Q: A lone tryptophan sits beside a patch of leucines at this site on the target, a DUF4158 domain-containing protein from the Bacillus cereus group. The binder is a nanobody.

Target sequence: MKHNLSTEDVSSVYTPTRSEMEWTSLKTKGTLQQLALLILLKTVQNLGFFTRISDIPPIIIKHIAQSAQLPIPIGVQPRYL

Starting nanobody: QVQLVETGGGLVQAGGSLRLSCATSGFLSRVLLVGWYRQAPGKERELVASIFINGITDYADSVKGRFTISRDNAKNTISLEMNSLKPDDTAVYYCNISPIRISDDDNWGQGTQVTVSS

A model of the two together, with the target as the first chain:
């Protein structure tokens, strides 16, 4: 991940589109799963490879969750990562 | 264009088990998620289970605790273990993969029929 991320940089790079939010909602049943899928999608788009969600800065996770109106998973690591 | 082949369907009595398999021509290590869907006559196709590239799984409420999705990247296969089958599980089951890029043109195979007799 880039160092020195600003709020503007996060918003310009990681904000899900409406199409992306709709697509992920159709491919998932749970809201946590929808958020995880959005995070994977947006990060692979910008990094070019898949990374573990645990390696993603919380500011990016929070931004994606807020943009998609999904619950923010504060203080909980995914059990299966 | 990735090819998908579903196998393992059949006729089973209620309470029985089946294991579906999906063979794909693409590399699963480059696939964002794989899903199993089903369609009963006269109904819309519905998501049954999915597994993400990072191993996170997701299930429809109607199958939680009974179905298990898994993948074997070395064999390029996705499996759906179905236990405690009910007549309501009768449908054609399809697998579908979602590559890194979102696409309107999802590729569907012919599916595999699962029939659960009471």

How do they meet?

A: The nanobody's three binding loops, CDR1 to CDR3, cover target W23, L37, L40, L41 and F50, with polar contacts around target K27 to Q33. All structures and binding outcomes here are computed, not measured. Numbering is sequential along each chain, with no antibody scheme. Each round alters the parent, the best nanobody so far.

Q: What does N54→F + I100→S do?

A: N54 in CDR2 touches target L40, and I100 in CDR3 touches target V44 and F50. The pair is predicted to strengthen binding and is carried forward. S100 keeps both contacts, while F54 spans target L40, F50, T51 and R52. The ring's wider coverage may help, though the two substitutions are not separated here.

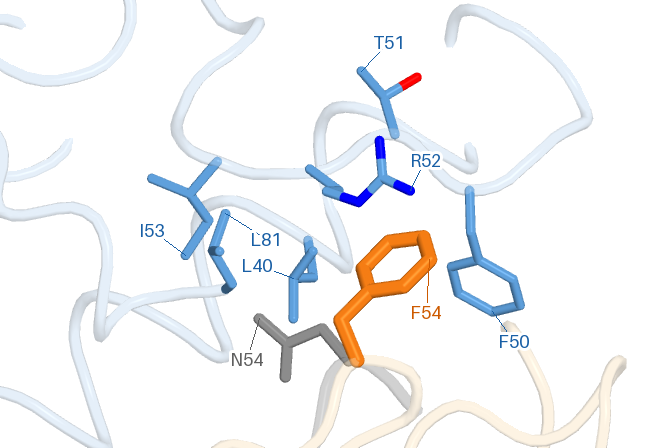
N54→F near target L40, F50, T51 and R52, with the old side chain gray, the new one orange and target residues blue. Throughout, dashed lines are the polar contacts of just the one model drawn; some don't hold up in repeat predictions, and the text doesn't count them.

Q: And L32→M + I102→Q?

A: L32 in CDR1 sits among target W23, L37, L40, L41 and F50; I102 in CDR3 meets target E20, W23 and L41. Predicted binding weakens sharply, so the parent stays. No reliable pose emerges, perhaps because two branched, nonpolar side chains give way to more flexible ones, one of them polar.

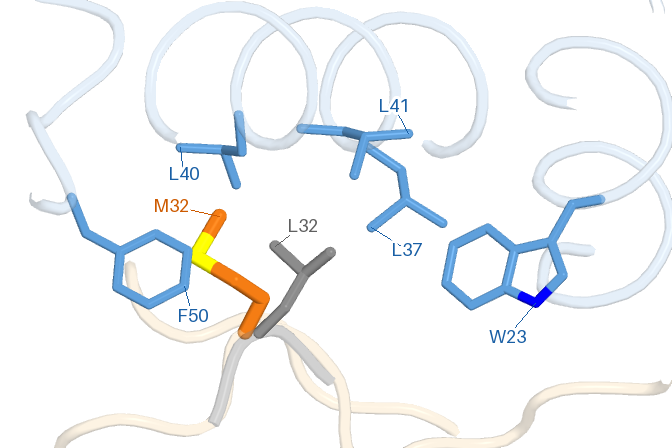
L32→M overlaid on the parent's pose, with target W23, L37, L40, L41 and F50.

Q: What about F52→M?

A: F52 in CDR2 lies against target T28, Q33, A36, L37 and L40. Methionine is predicted to strengthen binding and joins the parent. It keeps all those contacts except T28, so its flexible chain may fit this helix face better than a rigid ring.

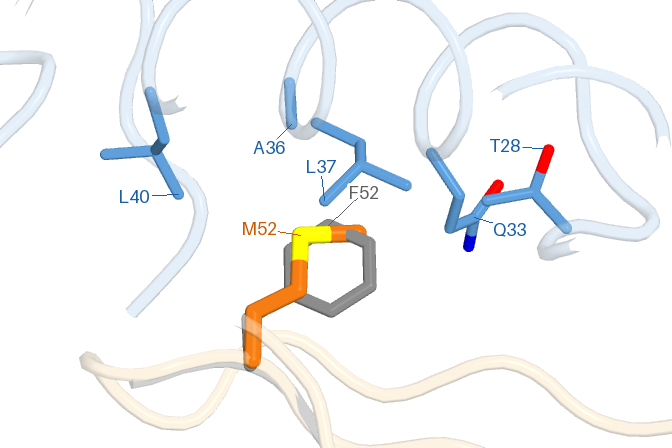
F52→M with target T28, Q33, A36, L37 and L40.

Q: How does M52→N + N96→D fare?

A: M52 covers that helix face, while N96 in CDR3 only grazes target K27. The pair is predicted to weaken binding greatly and is dropped. There is no dependable pose, but a short amide probably suits the target's leucines poorly; the added charge could also matter.

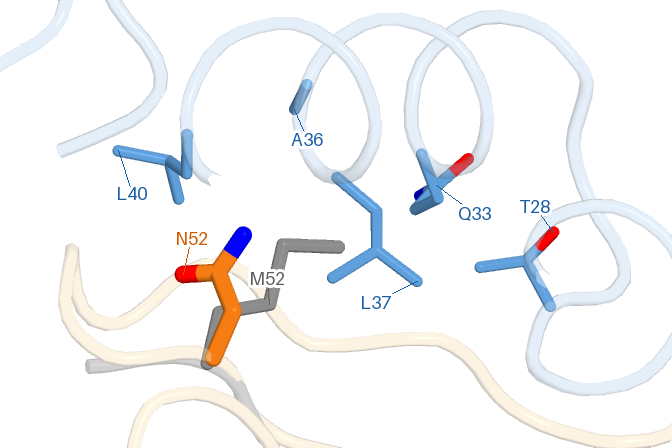
M52→N overlaid on the parent's pose, with target Q33, A36, L37 and L40.

Q: What comes of Y59→K?

A: Y59 in CDR2 brushes target K29. Predicted binding is essentially unchanged, and the parent stands. Lysine makes the same marginal contact, suggesting a peripheral position.

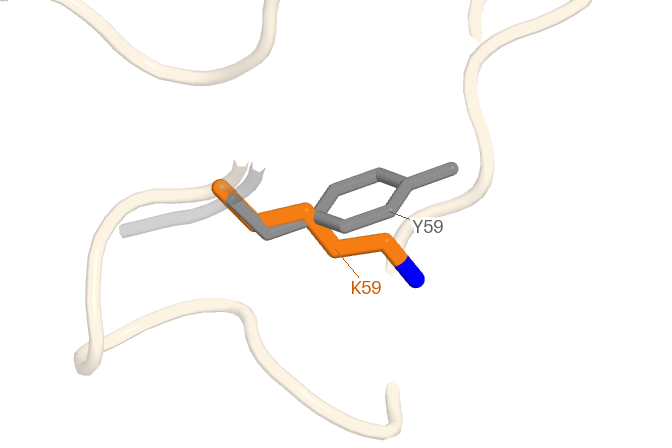
Y59→K, with no target residue near enough to draw.

Q: And L32→N?

A: L32 occupies the nonpolar patch between target W23 and F50. This substitution alone is predicted to weaken binding severely, so leucine stays. The pose becomes uncertain, plausibly because a buried amide gives up water without finding hydrogen-bond partners.

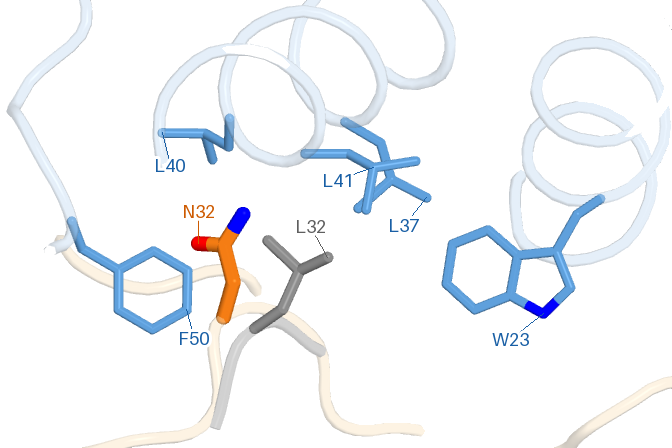
L32→N overlaid on the parent's pose, with target W23, L37, L40, L41 and F50.

Q: What happens with N96→K + I102→V?

A: N96 skims target K27, and in this parent I102 rests on target S19, E20 and W23. Modelled binding is much weaker, and neither is kept. With no trustworthy pose, repulsion between lysines and valine's shorter reach are only possibilities.

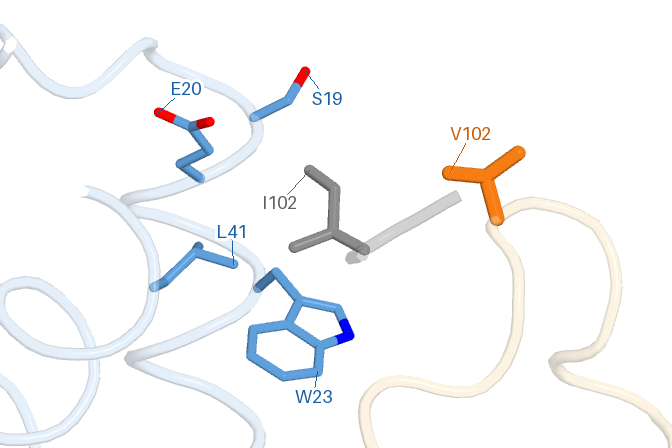
I102→V overlaid on the parent's pose, with target S19, E20, W23 and L41.

Q: How about M52→F + F54→N?

A: M52 contacts target Q33, A36, L37 and L40; F54 contacts target L40, F50, T51 and R52. Restoring both starting residues is predicted to weaken binding greatly, so the parent holds. F52 regains target T28, but N54 only grazes target L40, I53, Y80 and L81. This supports the value of the two earlier CDR2 substitutions together.

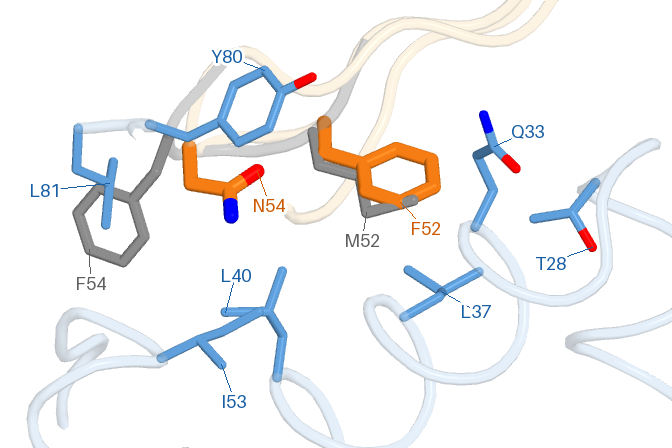
M52→F + F54→N with target T28, Q33, L37, L40, I53 and Y80.

Q: And M52→F + D58→N?

A: M52 lies on the same helix. D58 in CDR2 touches target T28, K29 and Q33 and hydrogen-bonds to the backbone of K29 and G30. Predicted binding falls steeply, and the pair is discarded. F52 again reaches target T28, while N58 keeps only the K29 hydrogen bond. Binder T57 loses its bond to target Q33, though binder S50 gains one to target K27. A carboxylate may suit this target loop better than an amide, but the ring probably shares the cost.

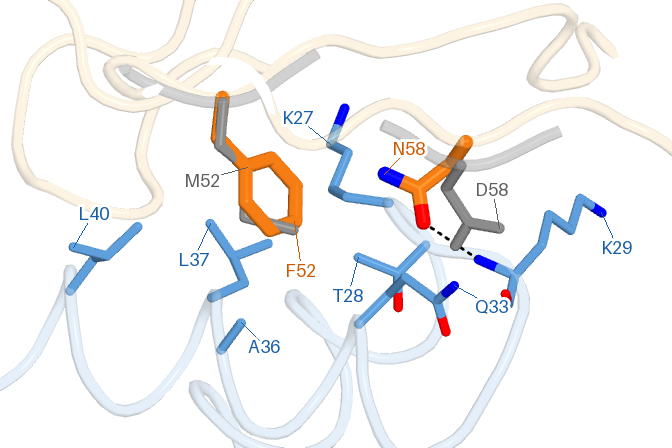
M52→F + D58→N with target T28, K29, Q33, L37 and L40.

Q: What does S98→D do?

A: S98 in CDR3 rests against target W23. Aspartate is predicted to weaken binding sharply, so serine remains. No convincing pose results; a larger, charged group may be hard to bury beside the tryptophan.

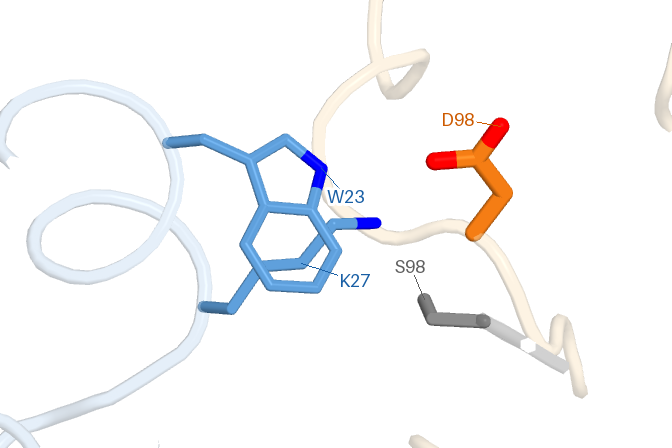
S98→D overlaid on the parent's pose, with target W23 and K27.

Q: What about F54→N + I102→S?

A: F54 covers target L40 and F50 to R52, and I102 covers target S19, E20 and W23. The pair is predicted to weaken binding and is set aside. N54 retains only L40, and S102 scarcely reaches W23. Lost packing at both spots likely outweighs a new hydrogen bond from binder S50 to target K27.

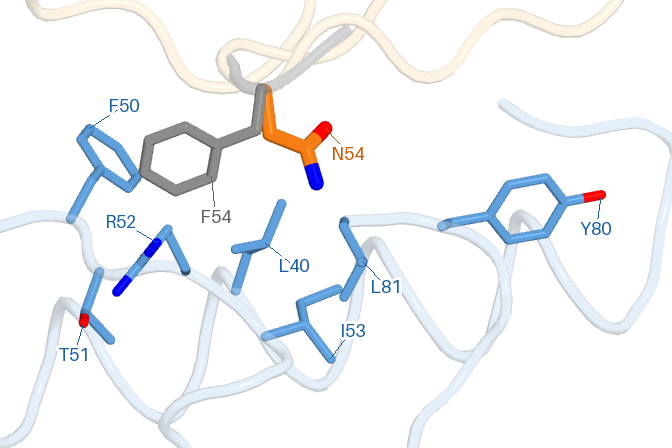
F54→N with target L40, F50, T51 and R52.

Q: How does I53→H fare?

A: Binder I53 in CDR2 leans on target F50. Predicted binding hardly moves, leaving the parent in place. Histidine touches the same ring, so either shape seems to serve.

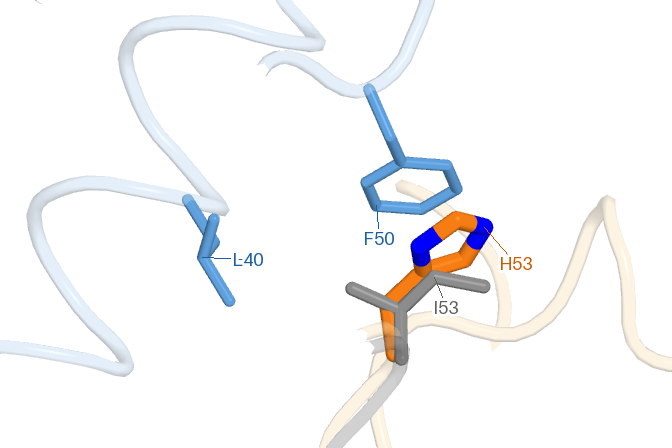
I53→H with target L40 and F50.

Q: And I53→V + N96→P?

A: Binder I53 meets target F50, and N96 lies at the edge of target K27. Computed binding weakens greatly, and both are dropped. The pose is unresolved. Since position 53 accepts histidine, proline distorting the base of CDR3 is the likelier cause, though nothing isolates it.

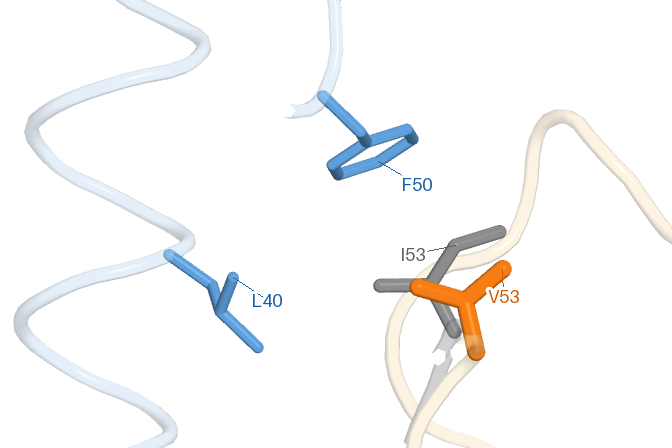
I53→V overlaid on the parent's pose, with target L40 and F50.

Q: What comes of F54→Y + D58→Y?

A: F54 sits on target L40 and F50 to R52, while D58 bonds to the backbone of target K29 and G30. Binding is predicted to weaken sharply, so the parent stays. Y54 keeps its packing and adds hydrogen bonds to the backbone of target F50 and T51. Y58 loses both of aspartate's bonds, and binder framework residue L47 leaves target T28 and K29. The damage probably centres on that loop.

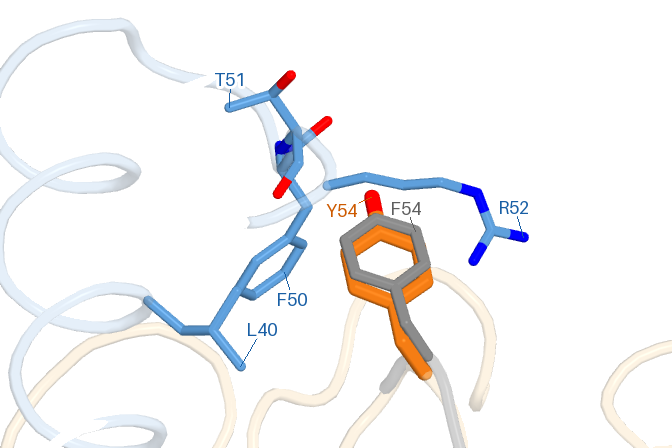
F54→Y with target L40, F50, T51 and R52.

Q: How about L32→I?

A: L32 touches target W23, L37, L40, L41 and F50. Predicted binding is about level, and leucine is retained. Isoleucine keeps everything but W23, suggesting that a branched, nonpolar side chain of this size is enough.

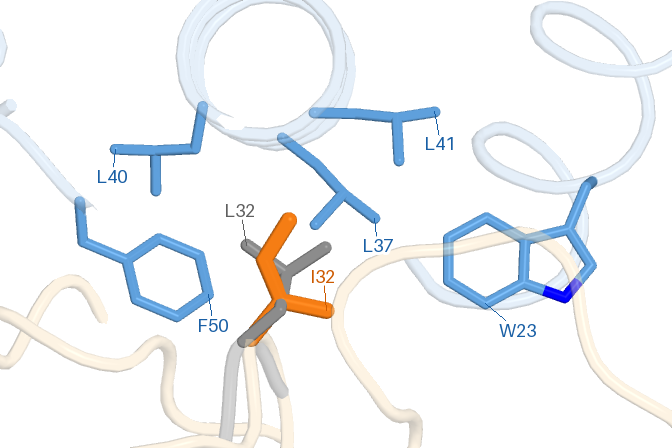
L32→I with target W23, L37, L40, L41 and F50.

Q: What happens with S98→D + S100→W?

A: S98 touches target W23, and S100 touches target V44. The pair is predicted to weaken binding greatly and is not kept. The nanobody shifts: D98 meets target G75, W100 meets target S54, P58, I61 and V76, and binder I102 leaves target E20. Aspartate alone already carries a large predicted cost, so tryptophan's share is unclear.

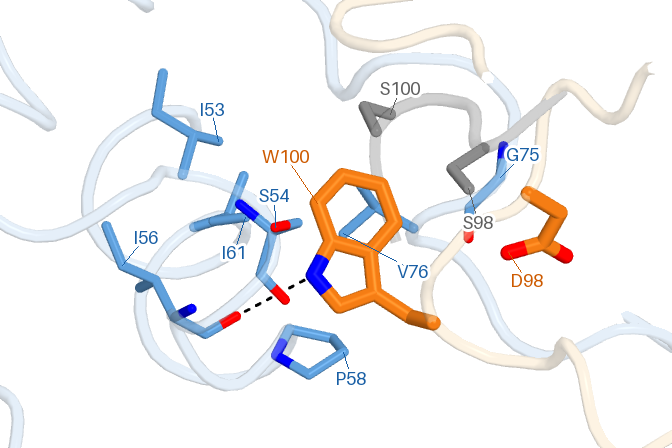
S98→D + S100→W with the parent overlaid on the new pose, near target S54, P58, I61, G75 and V76.

Q: And S50→N + Y59→F?

A: These CDR2 residues lightly touch target K27 and K29, respectively. Little changes in predicted binding, and the parent stands. N50 hydrogen-bonds to the backbone of target K27, while F59 stays marginal. The new bond may only repay the cost of displacing water.

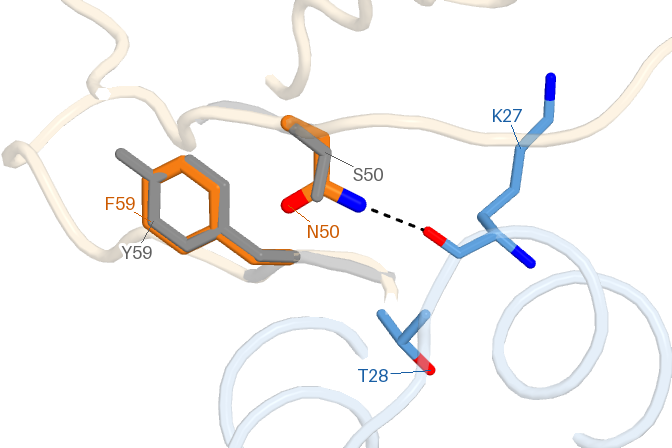
S50→N + Y59→F with target K27 and T28.

Q: What does S100→M + D105→P do?

A: S100 touches target V44; D105, also in CDR3, has no consistent contact. Together they are predicted to strengthen binding, and both are kept. M100 lies on target F50, and P105 still has no steady partner. Target K27 gains a hydrogen bond from binder S98 and a salt bridge from binder D106, while binder L32 and L47 lose target W23 and T28, respectively. Methionine's packing, proline's stiffening of the loop, or both may be responsible.

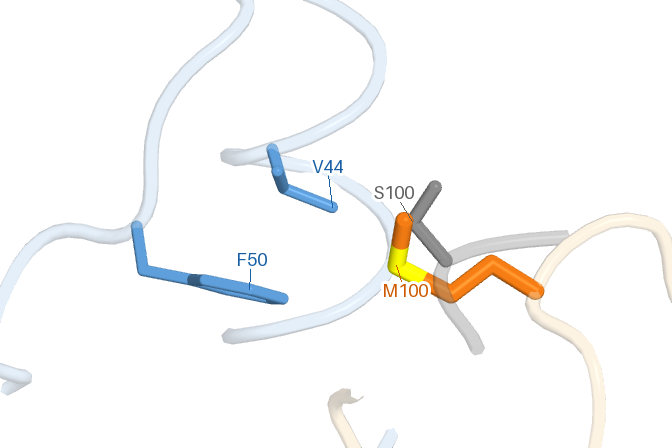
S100→M with target V44 and F50.

Q: Which design comes out best overall?

A: The one carrying F52→M + N54→F + I100→M + D105→P, which is predicted to bind far more strongly than the start.

Final nanobody: QVQLVETGGGLVQAGGSLRLSCATSGFLSRVLLVGWYRQAPGKERELVASIMIFGITDYADSVKGRFTISRDNAKNTISLEMNSLKPDDTAVYYCNISPMRISDPDNWGQGTQVTVSS

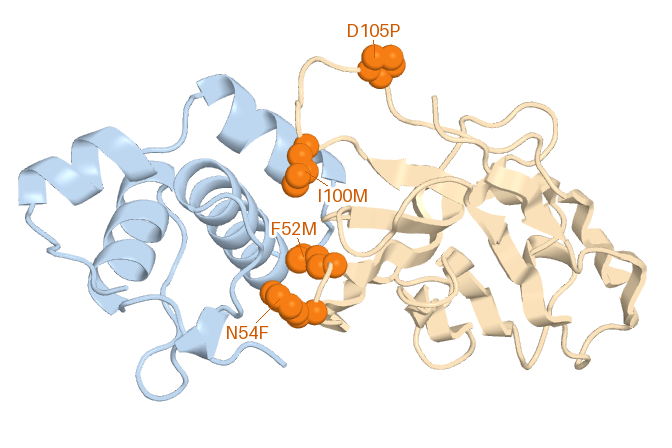
The final complex, with the target pale blue, the binder pale orange and side chains that differ from the start as orange spheres.

Q: So what does this target want from a binder?

A: The predictions favor nonpolar cover for the target's leucines and F50: leucine or isoleucine at binder position 32, methionine at 52 and phenylalanine at 54. In CDR3 they favor small S98 and nonpolar I102 beside target W23, and M100 paired with P105. At the polar edge, they favor keeping binder D58 against the backbone of target K29 and G30, with binder D106 meeting target K27. Binder positions 50, 53 and 59 tolerate some change.

They argue against asparagine at binder position 32 and aspartate at 98. Replacing binder D58, N96 or I102, or putting asparagine at 52 or 54, also looks unfavorable, although that evidence comes only from paired substitutions.